# Fitting an antibody to a helical face of BolA

An arginine, long and positively charged, sits among the helical residues of a site on BolA, a protein from Gammaproteobacteria. The binder is an antibody Fv with two chains, VH and VL.

BolA sequence: MVTTHDIKQWIETGLSESRVISAEGDGHHFEAVVLCPTFEGQTALTRHRLVYNALGSHMQSDIHALSLKTYTPDEYERG

Starting Fv: VH: QVQLQQSGPRLVRPSQTLSLTCAISGDSINKYGAIWSWIRQSPSRGLEWLGRTAVFFNGPNKYAVSVESRITVNPDTSRNQFTLQLNSVTPEDTALYYCARVGEGNPPRDYYDYWGQGTLVTVSS VL: QSALTQPASVSGSPGQSITISCTGTSSDIGRYNNVHWYQQHPDKAPKVLLYEVSKRISGVSSRFSGSKSGNTASLTISGLQAEDQADYHCQSITSSDVFVFGGGTKLTVL

Folding the sequences together gives this model.
């Protein structure tokens, strides 16, 4: 069964310099807040593509649904 | 191999709606990371991006400002296709219309790697 | 968003080198390395040659190269050949997730 710890580990391993600061879920539907400095200047669509690409096959086989909030560290500190 | 097959009328009267369909084979419209677009080409304006849909992304479609009041791009996951509807056309909408896929990769890319065959649409009375 | 500016036409002789420019703004080409080049032969859809300024698609000749300085990207074709005669388009993306193309350049090989 996929845990929120698995989500955090997979994202941080697959997306360099990223940090998952919170992850919630019930084993099927997950929500994660992801910080990454490389998100600077990127749209929400592009940032989501980066995270989904980092998850690779996990998004196809292990994770049923994943909702994302994406920030640079600076964006997160302001808000 | 991925193929994009276009269909739709080649002659449309002014004030009518232009409707084109792009059928996808060798790929899935809801593939994670895939972005599906309509692009048109005319001698006076060159290539002009019109809009896109990204079924994997739970956010709105995006359209070019020049057409955003008249355009709709509709995915149809059950038929593995997407459509263009452009309302209230004028002769200035006469162009060669393409559907195209934004290439995926690792890392993700943002160039068009597969294009439909093109449909020359004439808007004339 | 901003249209990208390309020369309408360029020409060269077989064996020579030519350069096609693509000028944008500080909010597209000047900000991102997401600059791509397409070759389009008559009655064909565009085909990507270079991506991310200077990276060649697999199978594209090393005669095609790309660079960027400030708000201007450049496509250089060395050792011109007859089959290089085509239209060339540049593309970028803006910070608002809008794709933009240049007006296109017709290359004539004399």

Every structure and every shift in binding described here is computed, not measured. Numbering runs sequentially along each chain. Antibody residues carry VH or VL, and unlabelled residues belong to BolA.

At the start, the arginine, R49, forms hydrogen bonds with the backbones of VH G33 and VH R109, while VH I35, VH F56 and VH P108 lie against it. VH I35, VH F56, VH F57 and VL D97 cover nearby L45. At the edges, VH Y32 meets M59 and VL Y32 meets G41. Each variant is built on the best design so far, called the baseline, and compared with it.

## Variant 1

VH Y32G + VH F57M + VH N58G + VL I93L is predicted to leave binding about the same. The contacts from VH 32 to M59 and from VH 57 to H48 disappear, although the methionine still reaches L45. Meanwhile, VL L93 settles against T43 and L45. Gains and losses may cancel, and the baseline stands.

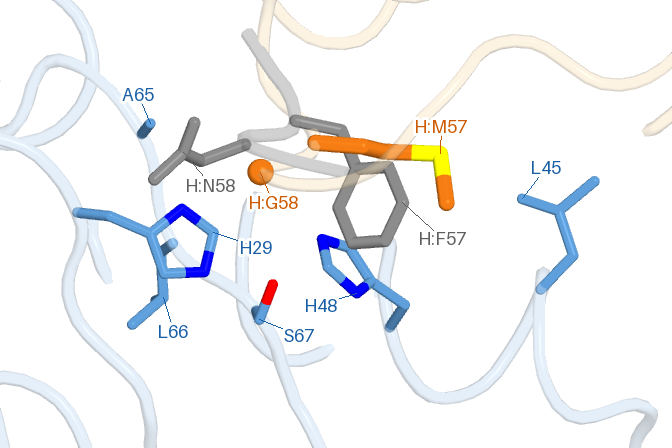
VH F57M and VH N58G near L45, H48 and L66, with old side chains gray, new ones orange and BolA residues blue. The close-ups each come from a single predicted structure, whose polar contacts are dashed; the text counts only contacts that most of the models share.

## Variant 2

VH F57L + VH E104Q + VH N106Q + VL D97W is predicted to bind worse and is dropped. Two of the replaced residues, VH F57 and VL D97, help cover L45. The variant cannot be placed reliably on BolA, so its contacts are unknown. Crowding by tryptophan and the loss of two negative charges near an arginine are both possible causes.

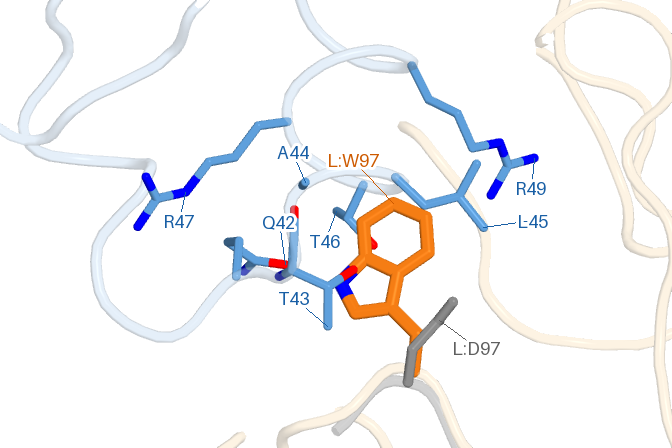
VL D97W, overlaid on the baseline pose near T43 and L45.

## Variant 3

The pair VH G33Q + VH P108W is predicted to be harmful. In the baseline, the glycine backbone bonds to R49, and the proline rests on R49, L50 and N53. No dependable structure emerges for the variant, but both replacements are much larger and may not fit so close to the helix. Neither is kept.

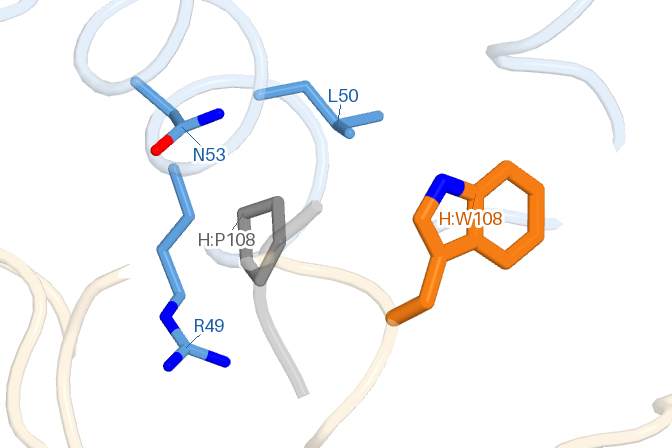
VH P108W, overlaid on the baseline pose beside R49, L50 and N53.

## Variant 4

VH G33A + VH F57M is predicted to bind better and becomes the baseline. Alanine preserves the backbone bond to R49, and methionine keeps L45 while giving up H48. Elsewhere, VH D110 gains a hydrogen bond to T46, VH Y32 reaches G56 and VL Y32 reaches Q42, while VH F56 leaves R49. Alanine may steady its loop, being less flexible than glycine, but neither change is tested alone.

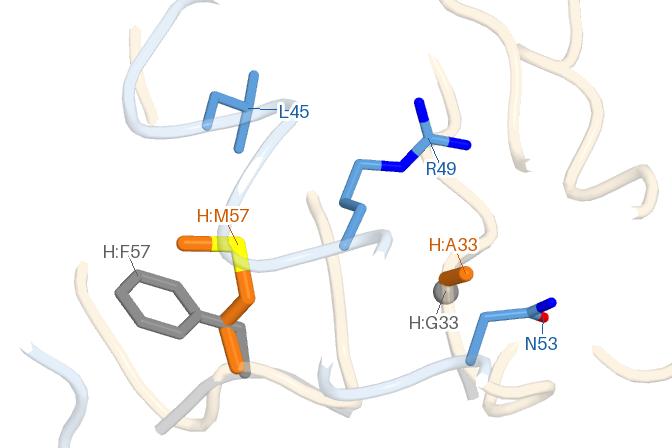
VH F57M and VH G33A with L45, R49 and N53.

## Variant 5

The combination VH F56G + VL T94D is predicted to be helpful, and both changes carry forward. Glycine removes the ring that lay against Y52, while aspartate only grazes T43, as threonine did. VH Y32 gains S57, and VH M57 loses L45. These contacts do not readily explain the improvement.

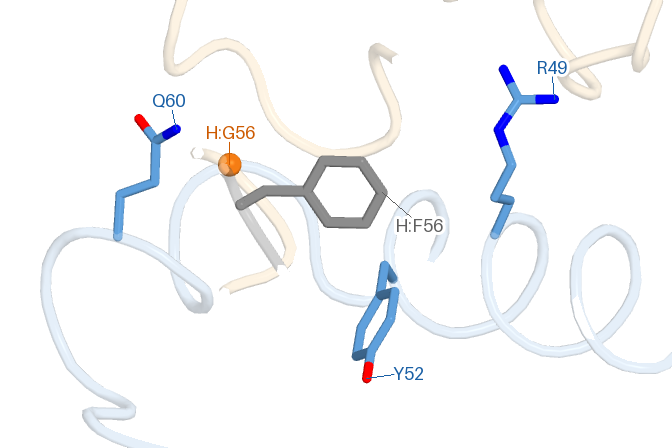
VH F56G beside R49, Y52 and Q60.

## Variant 6

With VH Y32G + VH R109P, the Fv is predicted to bind worse, so the baseline stays. Tyrosine covered N53, G56 and S57, whereas glycine merely brushes Q60. Proline retains the backbone bond to R49. New backbone bonds form to Y52 and N53, but the bonds from VH N30 to Q60 and from VH D110 to T46 vanish. Lost packing at VH 32 is a plausible contributor.

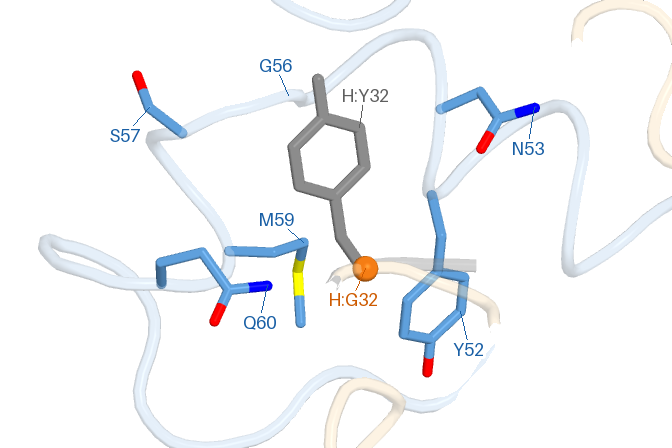
VH Y32G near N53, G56, S57 and Q60.

## Variant 7

On its own, VH Y32V is predicted to bind better and is adopted. Valine exchanges the tyrosine's partners, N53, G56 and S57, for Y52, M59 and Q60. A compact, branched hydrocarbon probably suits the nonpolar surface offered by Y52 and M59.

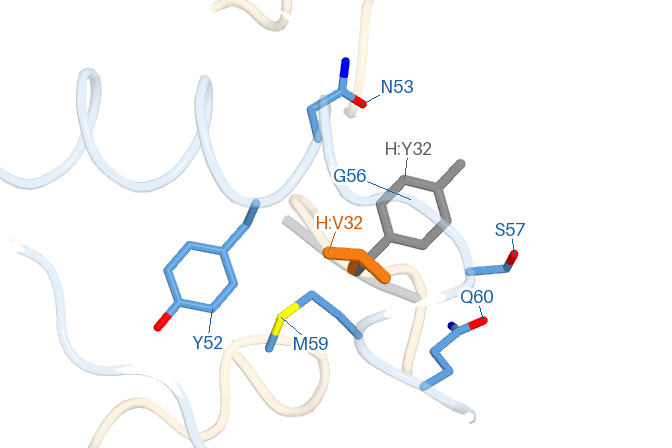
VH Y32V among Y52, N53, G56, S57, M59 and Q60.

## Variant 8

VL D97K is predicted to be very harmful and is discarded. The baseline aspartate lies against L45 and accepts a hydrogen bond from its backbone. With lysine, the binding arrangement is uncertain. L45 is in the first turn of a helix, where exposed backbone NH groups favor a nearby negative charge, so the charge reversal is a likely cause.

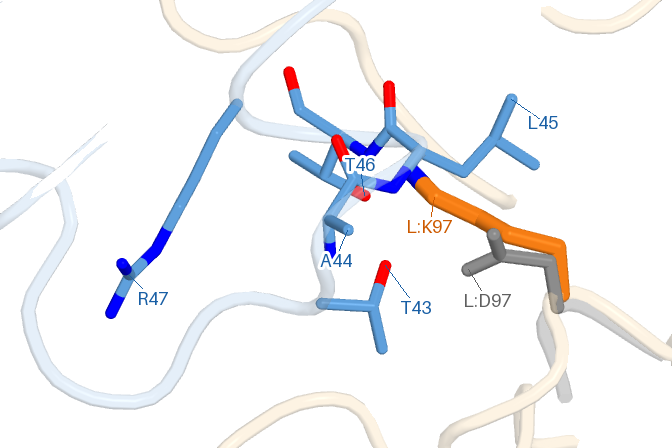
VL D97K, overlaid on the baseline pose near T43, A44 and L45.

## Variant 9

VH K31R + VH G56Y + VH N58S + VH R109P is predicted to bind better. Tyrosine reaches M59 and Q60, where glycine had no lasting contact. VH 58, formerly just skimming H64, now meets S67 and bonds to Y52 through its backbone. VH 31 stays peripheral, and proline keeps the backbone bond to R49.

The added contacts at VH 56 and VH 58 may outweigh lost hydrogen bonds to T46 and G41, although no single change can be credited. All four enter the baseline.

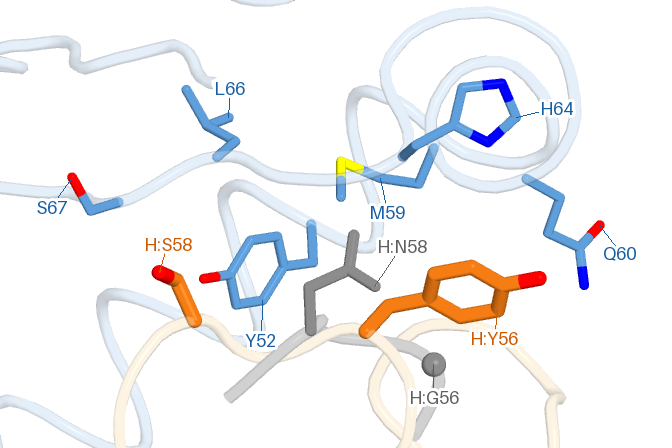
VH N58S and VH G56Y with Y52, M59, Q60 and S67.

## Variant 10

VH I35D + VH Y56D + VH M57Q is predicted to bind much worse and is set aside. The original side chains together cover L45, R49, Y52, M59 and Q60, and the variant yields no trustworthy pose. Charged and polar groups are costly to remove from water, so they probably suit the nonpolar parts of this surface poorly, even with R49 nearby.

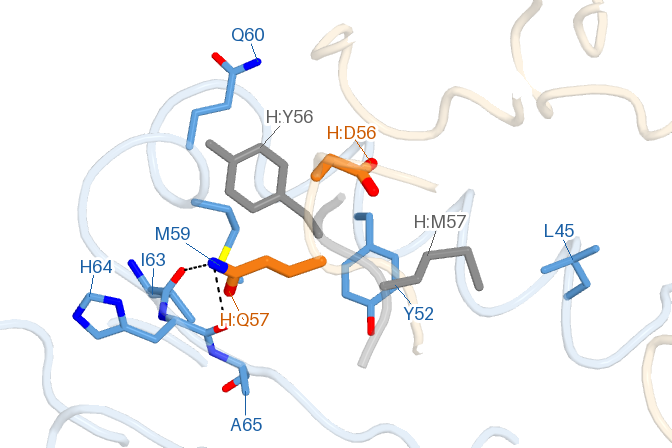
VH M57Q and VH Y56D near L45, Y52, M59 and Q60.

## Variant 11

The changes VH Y56H + VH S58P are predicted to be harmless, but bring no gain and are not kept. Histidine holds the tyrosine's contacts with M59 and Q60 and adds a hydrogen bond to the M59 backbone. Proline loses the bond to Y52 but touches L66 as well as S67. The trade appears roughly even.

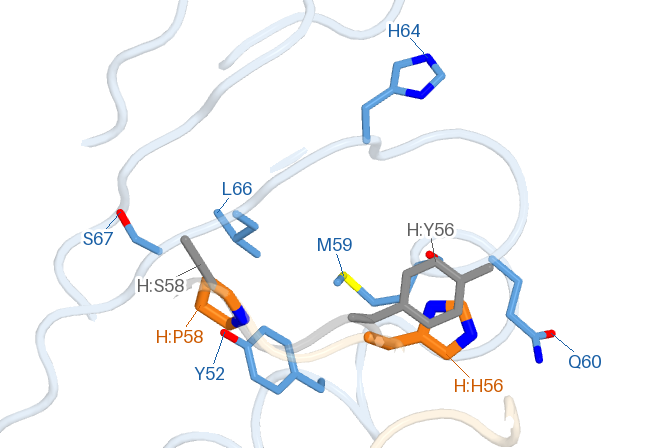
VH Y56H and VH S58P with Y52, M59, Q60, L66 and S67.

## Variant 12

VH S58R + VH G103F is predicted to be strongly harmful, leaving the baseline in place. Arginine gives up the serine's bond to Y52 and its contact with S67. Phenylalanine keeps the backbone bond from VH 103 to R49 but gains no packing, and another bond to R49 shifts from VH P109 to VH P108. The added bulk may distort either loop.

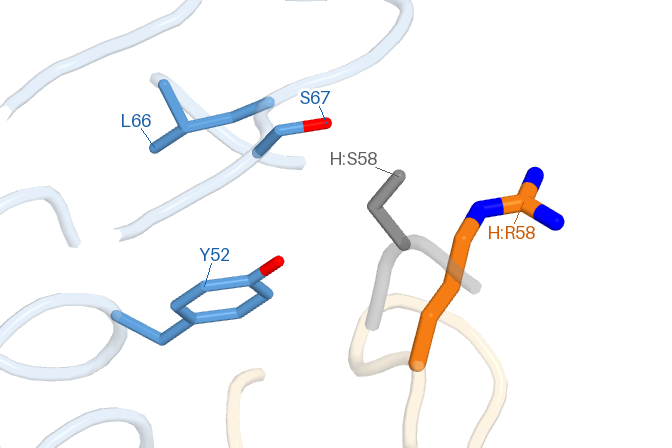
VH S58R beside Y52, L66 and S67.

## Variant 13

An Fv carrying VH N30L + VH Y56L is predicted to bind worse and is not retained. VH 30 still bonds to Q60 through its backbone, while leucine at VH 56 keeps Q60 but loses M59. VH S58 gains a bond to the L66 backbone. The cost could lie in the altered packing or in placing a nonpolar side chain at VH 30; the contacts do not settle it.

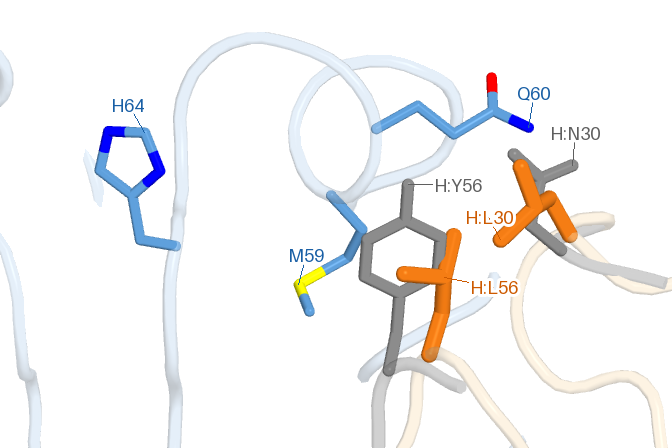
VH Y56L and VH N30L near M59, Q60 and H64.

## Variant 14

VH G105A + VH P108R is predicted to be harmful and is dropped. Alanine lies against R49, L50 and N53, where glycine only grazed N53, and hydrogen bonds appear elsewhere to T46 and G41. Arginine, however, abandons the proline's seat on R49 and L50. That loss, perhaps with repulsion from R49, seems to outweigh the new contacts.

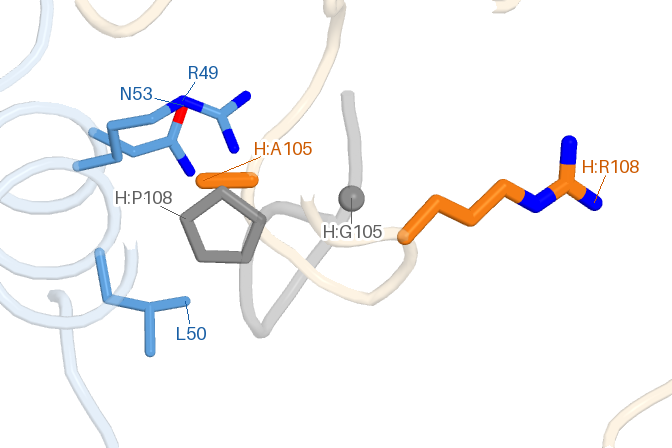
VH P108R and VH G105A with R49, L50 and N53.

## Variant 15

For VH Y56N + VL N34D, predicted binding is essentially unchanged, and the baseline remains. Asparagine reduces the packing on M59 and Q60 to a light touch, while aspartate sits more closely against T43. VH S58 moves from S67 to L66, VH P108 bonds to T46, and VL D97 loses its bond to L45. Neither that last bond nor the tyrosine ring appears indispensable.

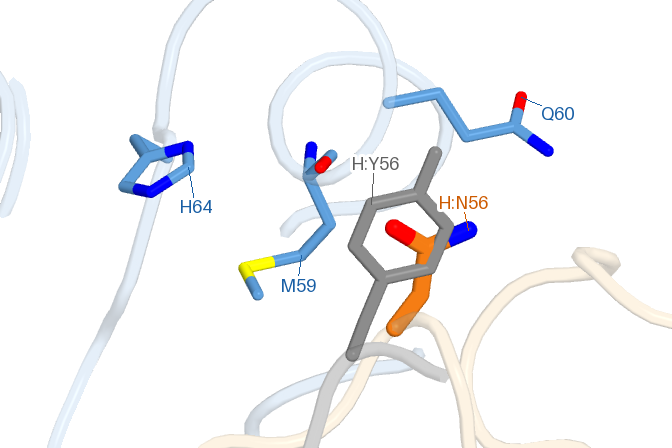
VH Y56N beside M59, Q60 and H64.

## Variant 16

VH Y56G + VL F99L is predicted to be neutral and is not carried forward. Glycine gives up most contact with M59 and Q60, and leucine loses the phenylalanine's hold on L45. Neighbors may compensate, since VH R52 now meets L45 and VH S58 bonds to the L66 backbone.

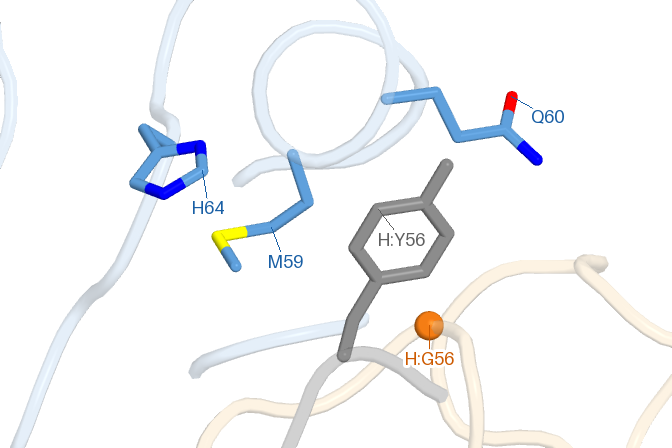
VH Y56G beside M59, Q60 and H64.

## Variant 17

The single change VH A33R is predicted to be very harmful, so alanine stays. Arginine keeps the backbone bond to R49 but no longer rests against that residue, reaching instead to N53 and the G56 backbone. VH V32 loses Y52 and M59, and VH N30 loses its bond to Q60. A long, positive side chain beside R49 probably displaces the surrounding loop.

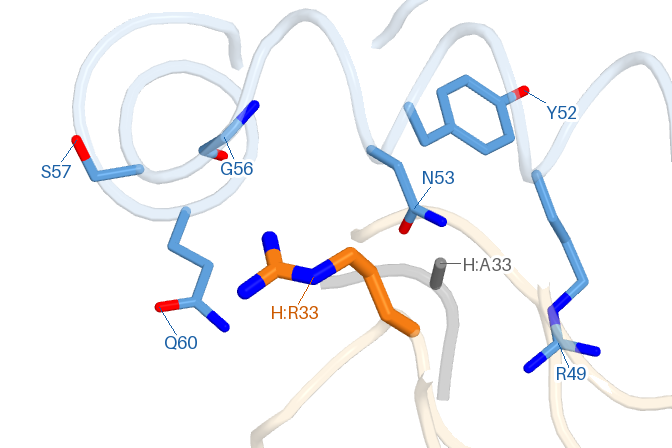
VH A33R among R49, Y52, N53, G56 and Q60.

## Variant 18

VH D110E + VL I57L + VL I93L is predicted to bind better, and all three changes are kept. Aspartate only skimmed T43 and T46, whereas glutamate, one methylene longer, forms hydrogen bonds with both. VH P108 also gains a backbone bond to T46. VL 93 touches T43 and L45 as before, and VL 57 still has no lasting contact. The glutamate's reach is the most visible explanation, though it is not tested alone.

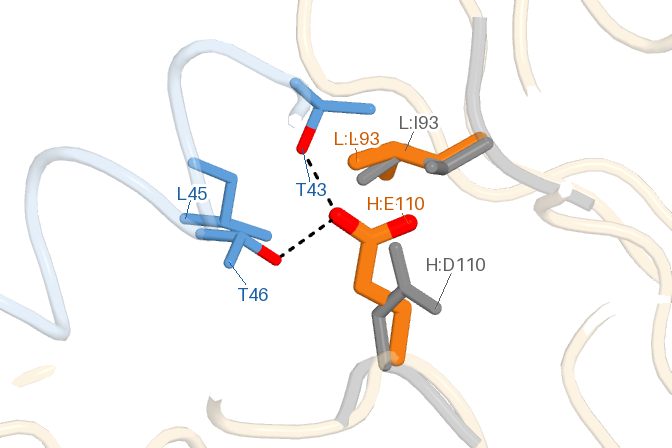
VH D110E and VL I93L with T43, L45 and T46.

## The final design

Variant 18 is the best design overall. It is predicted to bind much better than the starting Fv, and its interface is modelled with confidence. Its net changes are K31R + Y32V + G33A + F56Y + F57M + N58S + R109P + D110E in VH and I57L + I93L + T94D in VL.

Final Fv: VH: QVQLQQSGPRLVRPSQTLSLTCAISGDSINRVAAIWSWIRQSPSRGLEWLGRTAVYMSGPNKYAVSVESRITVNPDTSRNQFTLQLNSVTPEDTALYYCARVGEGNPPPEYYDYWGQGTLVTVSS VL: QSALTQPASVSGSPGQSITISCTGTSSDIGRYNNVHWYQQHPDKAPKVLLYEVSKRLSGVSSRFSGSKSGNTASLTISGLQAEDQADYHCQSLDSSDVFVFGGGTKLTVL

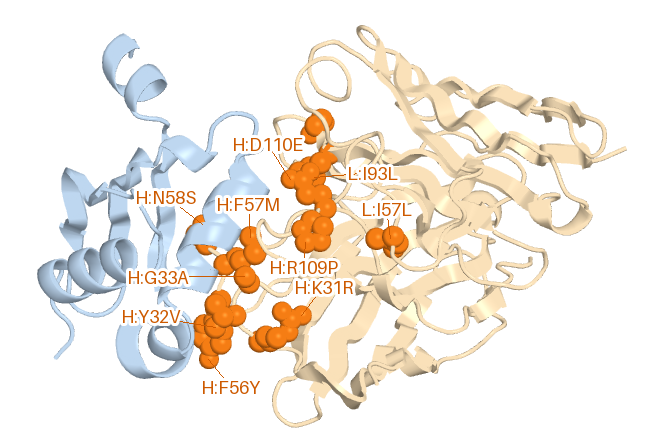
The final complex, with BolA pale blue, the Fv pale orange and side chains that differ from the start as orange spheres.

## What BolA wants from a binder

Around R49, the predictions favor backbone hydrogen bonds and compact side chains. VH A33, VH G103 and VH P109 supply the bonds, while VH I35 and VH P108 supply nonpolar packing. Every variant with a bulky replacement at VH 33, VH 103 or VH 108 is predicted to bind worse, although only VH A33R is tested alone.

At the start of the helix, the predictions favor acidic residues: glutamate at VH 110 to reach T43 and T46, and aspartate at VL 97, where lysine is strongly disfavored. L45 is covered by nonpolar side chains at VH 35, VL 93 and VL 99.

Toward Y52 and M59, the favored design has valine at VH 32 and methionine at VH 57. VH 56 tolerates several side chains in the combinations tried, and VH 58 accommodates serine or proline. The predictions argue against making VH 35, VH 56 and VH 57 polar together, and against gaining contacts at the expense of the close fit around R49.